Substitutions in a minibinder against a Burkholderia multivorans helix-turn-helix protein

The target was a helix-turn-helix domain-containing protein from Burkholderia multivorans.

Target sequence: MTDPNHDIVPTLRMFDGVMTGLAADEIERLRKRVAELEADAEAEARLTDEPSLTNPLTPYGMLVRALRIVSGTTLMDMAKALLTTPAKLSAMEFGRAPVTPEFAFDVAAYFDALGVPCTESALRAAARAQGGEKS

Starting binder sequence: MSRRLRRFRRILRRRIRRIRRRVKSRRGKSGMSEAQIDEMFDAVEEVLDQIMKVLAKRLDDDQIEEVYKTILQFLDALAKVLIDEEDEEDEA

Backbone model:
Amino acid sequence: MTDPNHDIVPTLRMFDGVMTGLAADEIERLRKRVAELEADAEAEARLTDEPSLTNPLTPYGMLVRALRIVSGTTLMDMAKALLTTPAKLSAMEFGRAPVTPEFAFDVAAYFDALGVPCTESALRAAARAQGGEKS
Amino acid sequence: MSRRLRRFRRILRRRIRRIRRRVKSRRGKSGMSEAQIDEMFDAVEEVLDQIMKVLAKRLDDDQIEEVYKTILQFLDALAKVLIDEEDEEDEA
Repeated sequence: MTDPNHDIVPTLRMFDGVMTGLAADEIERLRKRVAELEADAEAEARLTDEPSLTNPLTPYGMLVRALRIVSGTTLMDMAKALLTTPAKLSAMEFGRAPVTPEFAFDVAAYFDALGVPCTESALRAAARAQGGEKS
Repeated sequence: MSRRLRRFRRILRRRIRRIRRRVKSRRGKSGMSEAQIDEMFDAVEEVLDQIMKVLAKRLDDDQIEEVYKTILQFLDALAKVLIDEEDEEDEA
């Protein structure tokens, strides 16, 4: 005695006229979503080379690096403007030296002058996250 | 260039939402409260909005891509600091 649960085909055919239209609309919508997700995944893969762990930049360091690129400035120019050295800036970016709230304010003012305002809160938060506590 | 920027914005928003959830659900011993985590990611989103404004106005495609790669690296580094410190101590 065979179970009739595999006889759904006649039932689906009874819905053919109306359900085909609704199913076609849903398939097109899903197809568009899949295409968008695939394009996003491809772009993301190109943007995130390899998740190699060889670069020890901290969150603060990576944020500052992005801001320097956006602002069109260099590590050397930033060091001169902030009255410090490239080595000291690099140490903060690699987590070898702390970033004080006062320095983060100066960094934010520097980038504001270059056309990227409103960075202080993120810079302070990133610095706090990486060196906020030590036992 | 708005098509390329819209795609990057979608990628960034998805990455930030995923990381925010993972950091909150971690309940790590990182010393950050859930409110501090939200404050941090809100500040990050604000600065990314400012960066996006500059990208739309001033940079060529190569610079835009370099900025996005760096931003994604930043988000991944932030997640590692907030989540994976428990990796080596993750013993049941």

All structures and binding outcomes here were computed, not measured.

1. The first candidate combined p.Glu65Val, p.Glu66Phe, p.Leu78Met and p.Lys80Val in binder helix 3, and the modelled interaction was about unchanged. Met78 kept target Pro59 and also reached Ala125 and Ala126, while Phe66 extended from target Ile69 to Arg65. However, Val65 only grazed target Leu47, which glutamate had rested against, and some contacts elsewhere lapsed. Position 80 stayed off the interface. Gains and losses may have cancelled, and the starting design remained the incumbent, or running best.

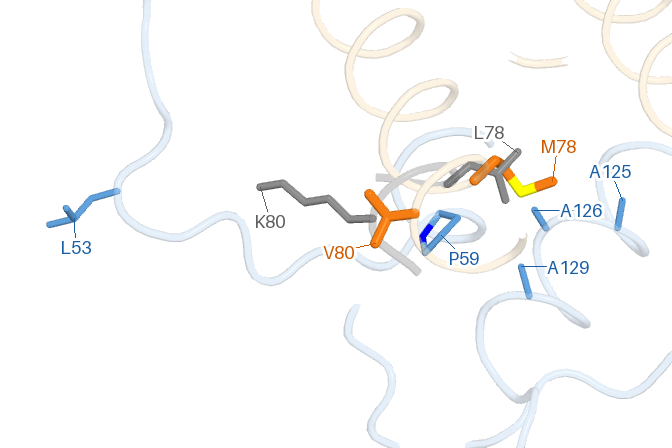
Binder p.Leu78Met and p.Lys80Val with target Pro59, Ala125 and Ala126; old side chains are gray, new ones orange and target residues blue. These views use one predicted model apiece and draw its polar contacts as dashes; some don't hold up in repeat predictions, and the text doesn't count them.

2. With p.Thr70Tyr in helix 3, the modelled interface improved greatly. Threonine had lain against target Arg65 and Ala66; tyrosine kept both and added Ile69. Its broad ring probably covered this largely nonpolar surface, including the carbon stem of the arginine, better than a short side chain could. This candidate became the incumbent.

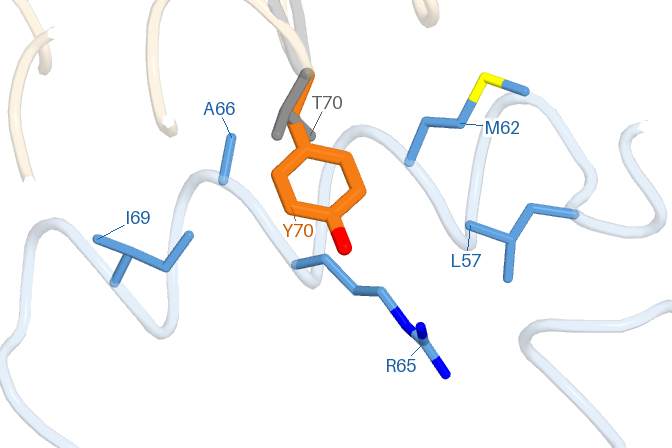
Binder p.Thr70Tyr with target Arg65, Ala66 and Ile69.

3. The set p.Arg14Lys, p.Val44Ala, p.Val47Ile and p.Phe74Leu was strongly disfavored by the calculation and was dropped. In the incumbent, Arg14 formed a salt bridge with target Asp40, Val44 and Val47 lay near target Ala122, and Phe74 covered target Pro59, Met62 and Leu63. The candidate could not be placed reliably, so its contacts were unknown and no single substitution could be blamed.

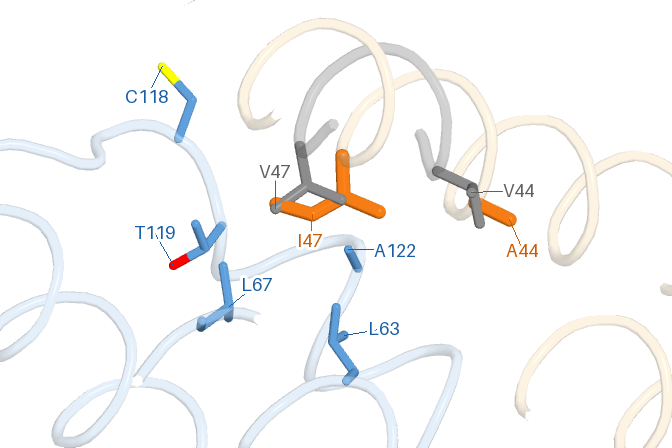
Binder p.Val47Ile and p.Val44Ala with target Leu63, Thr119 and Ala122.

4. On its own, p.Phe74Met in helix 3 made the modelled interaction weaker. Methionine still met target Pro59, Met62 and Leu63, but binder Tyr68 left target Leu47 and binder Val81 left target Pro59. A rigid ring may have seated the helix on this hydrophobic patch better than a flexible chain. Phe74 stayed.

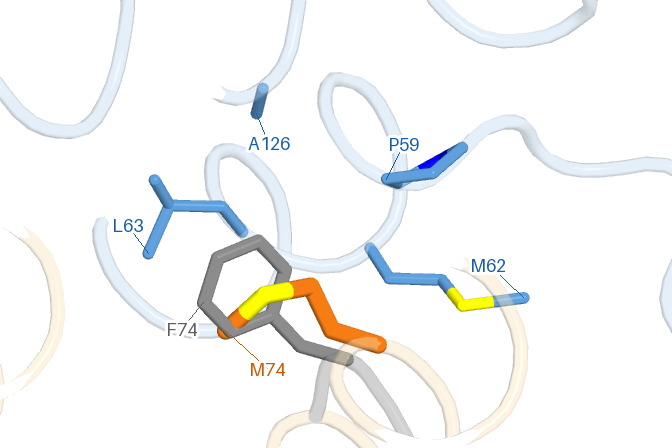
Binder p.Phe74Met with target Pro59, Met62 and Leu63.

5. In helix 1, p.Ile11Arg was predicted to be harmful. Isoleucine had leaned on target Glu44, whereas arginine found no lasting partner despite its complementary charge. Binder Arg15 also lost its salt bridge to that glutamate, and binder Phe8 lost target Leu47. The compact hydrophobic residue may have helped position its neighbors, and it was retained.

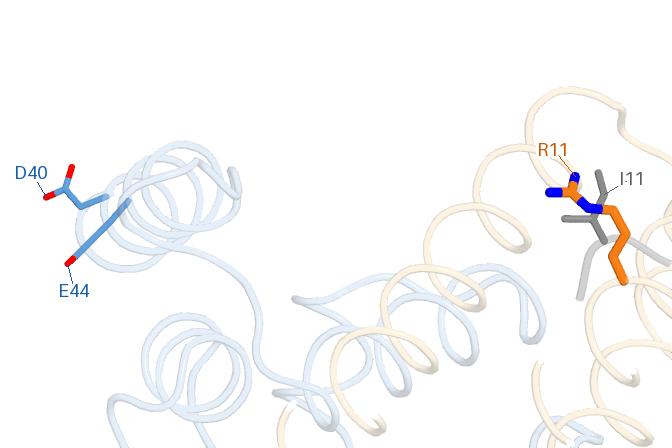
Binder p.Ile11Arg with target Asp40 and Glu44.

6. Under p.Ser30Leu, p.Ile51Val, p.Lys69Ala and p.Phe74Met, the modelled interface deteriorated sharply, and the incumbent stood. Binder Ser30 had been away from the interface, but Ile51 had contacted target Leu67, and Lys69 target Leu47. Shortening those side chains may have compounded the cost of methionine at position 74, although there was no dependable arrangement of the complex to check.

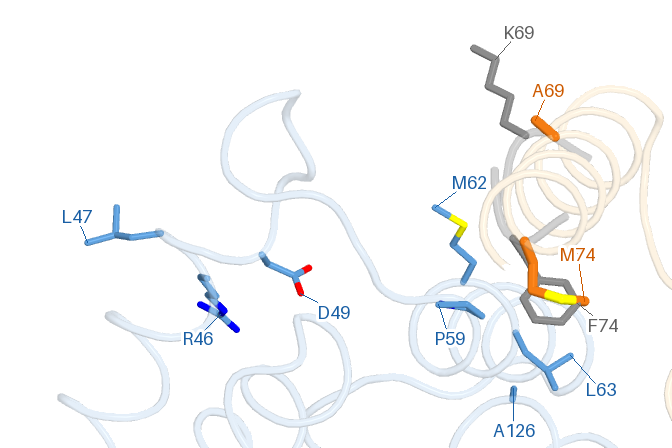
Binder p.Phe74Met and p.Lys69Ala with target Leu47, Pro59, Met62 and Leu63.

7. Pairing p.Lys69Asp with p.Tyr70Ser in helix 3 left the modelled interaction far weaker, with the binder's placement uncertain. Serine removed the ring that had spanned target Arg65, Ala66 and Ile69, while aspartate replaced a long, positive side chain beside target Leu47 with a short, negative one. Either loss of nonpolar surface could have mattered. Neither substitution was kept.

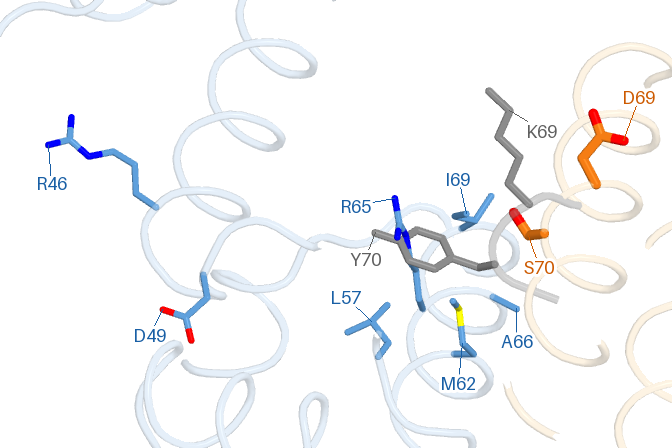
Binder p.Tyr70Ser and p.Lys69Asp with target Arg46, Asp49, Arg65, Ala66 and Ile69.

8. The calculation strongly disfavored p.Ala77Phe in helix 3. Phenylalanine contacted target Pro59 and Met62 just as alanine had, while binder Val81, a turn away, lost target Pro59. The ring may have been too bulky for such a close approach, though the contacts hardly explained the size of the penalty. It was discarded.

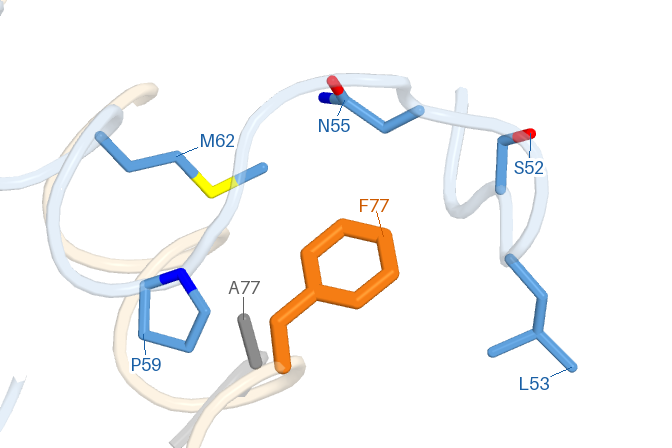
Binder p.Ala77Phe with target Asn55, Pro59 and Met62.

9. Together, p.Gln73Gly and p.Ala77Thr in helix 3 were predicted to be helpful. Glycine only skimmed target Met62, where glutamine had rested, and Thr77 kept target Pro59 but no longer held Met62. These reduced contacts did not explain the gain. Removing the glutamine side chain may have let the helix settle differently, but neither substitution was tested alone. Both entered the incumbent.

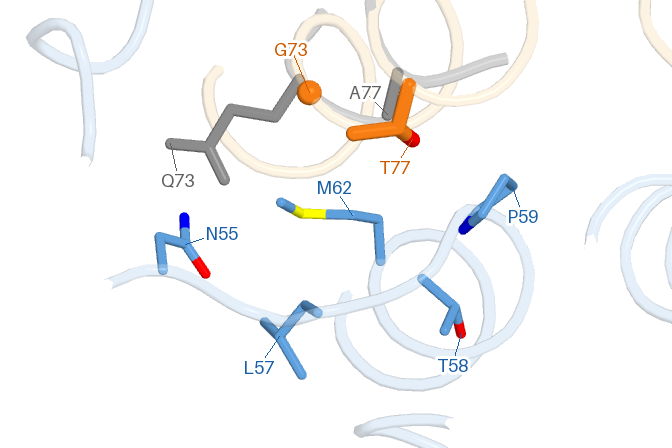
Binder p.Ala77Thr and p.Gln73Gly with target Pro59 and Met62.

10. A candidate carrying p.Ile11Arg, p.Arg14Tyr, p.Glu65Gln and p.Val81His was predicted to be harmless but no better, and was not adopted. Binder His81 added target Gln130 to valine's partners, Pro59 and Ala129. Against that, Arg11 lost target Asp40 and Glu44, Tyr14 lost a faint touch on target Leu37, and Gln65 gave up target Leu47 and a salt bridge to Arg46. Why these losses cost so little was unclear.

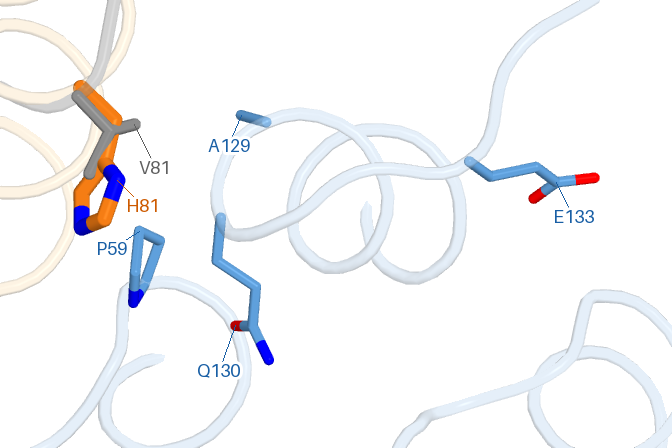
Binder p.Val81His with target Pro59, Ala129 and Gln130.

11. The modelled interaction got weaker with p.Gln50Tyr in helix 2. Glutamine had sat against Pro117 in a target loop, and tyrosine reached the adjacent Cys118 as well, but binder Leu55 parted from target Val70. Accommodating the ring may have shifted the helix, so Gln50 remained.

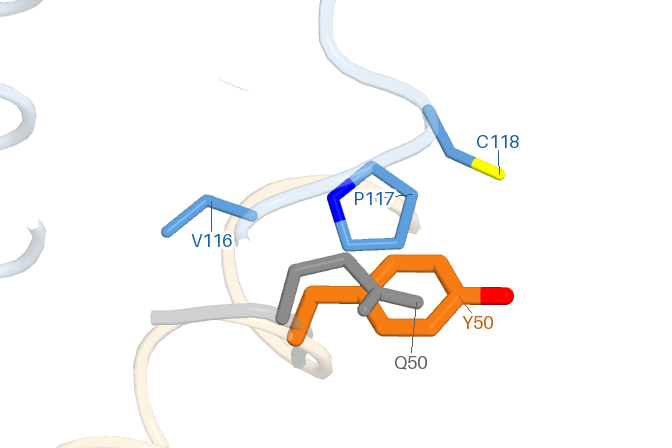
Binder p.Gln50Tyr with target Val116, Pro117 and Cys118.

12. With p.Val81Ala in helix 3, the modelled interface deteriorated. Valine had bridged target Pro59 and Ala129, whereas alanine reached only the latter, and binder Leu55 again lost target Val70. A methyl group was probably too short to span these nonpolar residues. The incumbent kept Val81.

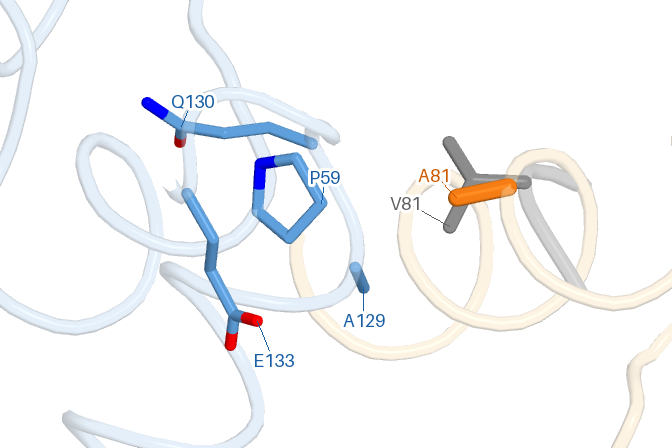
Binder p.Val81Ala with target Pro59 and Ala129.

13. The combination of p.Met40Thr, p.Val47Ala, p.Ile64Ser and p.Glu66Arg was favored by the calculation and became the incumbent. In helix 2, Thr40 only brushed target Ala125, methionine's former partner, and Arg128, while Ala47 kept target Thr119 but released Leu63 and Ala122. In helix 3, position 64 remained out of contact and Arg66 stayed on target Ile69. Elsewhere, binder Ile11 gained target Ala43, and binder Arg14 formed a salt bridge with target Glu44. Smaller helix 2 residues may have let helix 1 sit closer, but the credit belonged to the group.

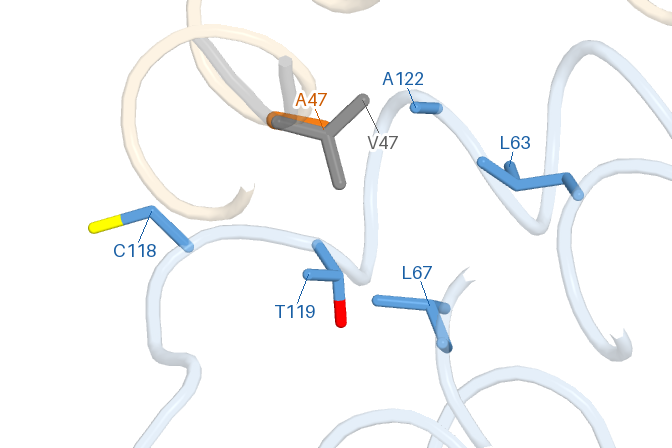
Binder p.Val47Ala with target Leu63, Thr119 and Ala122.

14. In helix 3, p.Val67Ala left the modelled interaction much the same. Alanine retained target Ile69 but lost Val70, which binder Ile51 now contacted. One hydrophobic residue may have compensated for another. The incumbent was unchanged.

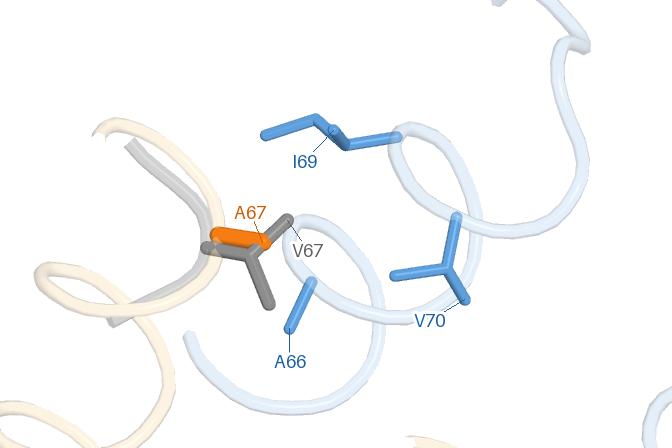
Binder p.Val67Ala with target Ala66, Ile69 and Val70.

15. Combining p.Arg58Tyr, p.Phe74Asn, p.Asp76Met and p.Thr77Ser was predicted to be very harmful and gave no trustworthy complex. Arg58, in a binder loop, had hydrogen-bonded to the backbone of target Val70. Phe74 had covered target Pro59 and Leu63, Thr77 had met target Pro59 and Met62, and Asp76 had just reached target Thr48. Polar asparagine on a hydrophobic patch was a plausible but unisolated cause. The set was dropped.

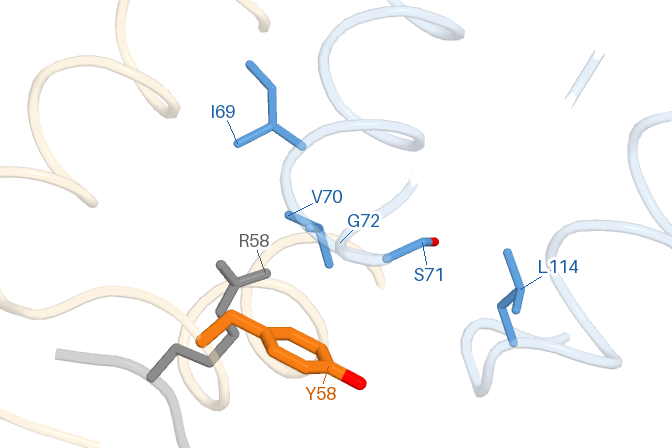
Binder p.Arg58Tyr, laid onto the incumbent's pose, with target Ile69, Val70 and Ser71.

16. The calculation was roughly indifferent to p.Gln50Ser in helix 2. Serine preserved the contact with target Pro117 and added a hydrogen bond to its backbone, while binder Arg4 came near the like-charged target Arg46. A hydrogen bond that merely replaces one to water often gains little, which may have applied here. Serine was not carried forward.

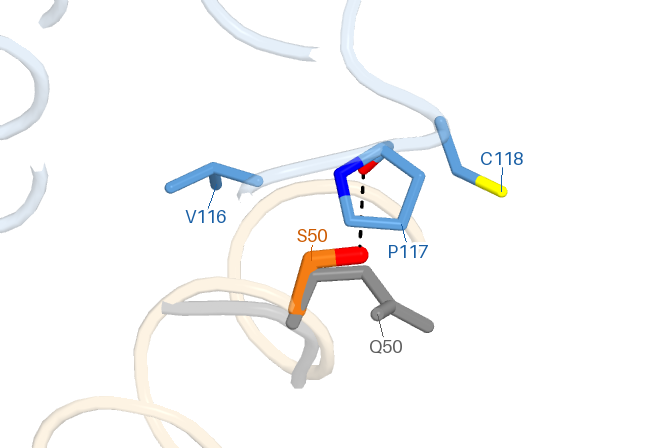
Binder p.Gln50Ser with target Val116, Pro117 and Cys118.

17. Also in helix 2, p.Gln36Glu was predicted to be harmless, with no real gain. Neither residue engaged the target consistently, so the added charge probably had little to act on. The incumbent stood.

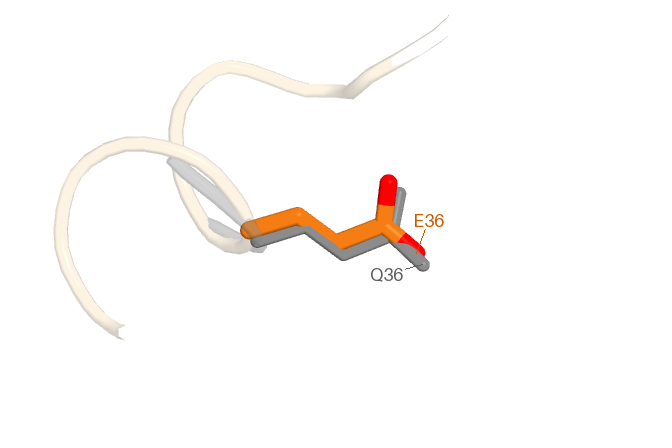
Binder p.Gln36Glu, with no target residue close enough to draw.

18. With p.Val44Ala and p.Gln50Ser together in helix 2, the modelled interface neither improved nor deteriorated appreciably. Position 44 stayed at the fringe of target Ala122, and Ser50 again hydrogen-bonded to the backbone of target Pro117 without evident benefit. Neither was adopted.

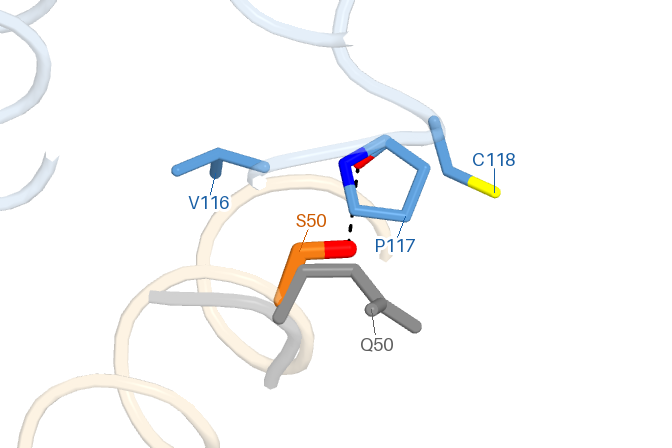
Binder p.Gln50Ser with target Val116, Pro117 and Cys118.

19. Alone, p.Val44Ala made little difference to the modelled interaction. Alanine, like valine, made only glancing contact with target Ala122, and binder Ile51 picked up target Val70. Valine's extra bulk apparently contributed little, and the incumbent was retained.

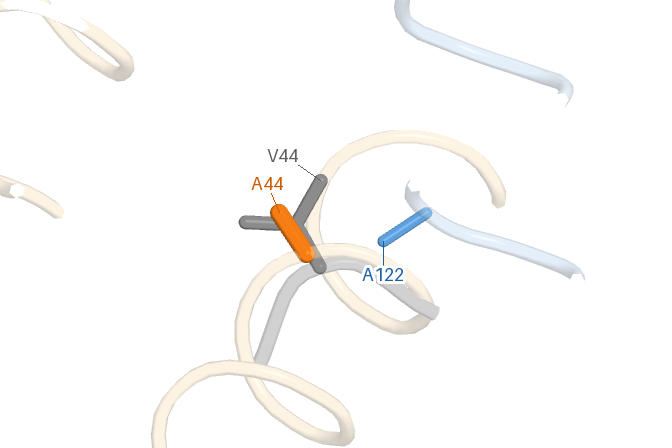
Binder p.Val44Ala with target Ala122.

The best design was candidate 13, carrying p.Met40Thr, p.Val47Ala, p.Ile64Ser, p.Glu66Arg, p.Thr70Tyr, p.Gln73Gly and p.Ala77Thr. The calculation strongly favored it over the start, and its interface was predicted with confidence.

Final binder sequence: MSRRLRRFRRILRRRIRRIRRRVKSRRGKSGMSEAQIDETFDAVEEALDQIMKVLAKRLDDDQSERVYKYILGFLDTLAKVLIDEEDEEDEA

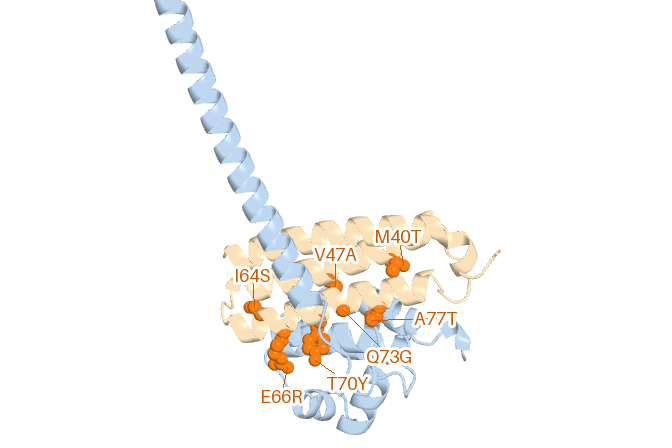
The final complex, with the target pale blue, the binder pale orange and side chains that differ from the start as orange spheres.

Overall, the predictions favored a binder whose helix 3 covered the target's nonpolar surface: Tyr70 across target Met62, Arg65, Ala66 and Ile69, Phe74 against target Pro59 and Leu63, and valine rather than alanine at binder position 81. Glycine at 73 with threonine at 77 was favored as a pair, and smaller residues at 40 and 47 as part of a larger set. In helix 1, the preferred model placed hydrophobic Ile11 among arginines that paired with target Asp40 and Glu44. Binder Phe8, Tyr68 and Leu72 gathered around target Leu47, with Glu65 and Lys69 forming salt bridges to target Arg46 and Glu50, respectively.

The predictions argued against bulky rings at binder positions 50 and 77, replacing Phe74, and introducing arginine alone at 11. They tolerated Glu36, Ala44, Ser50 and Ala67 in the binder without rewarding them.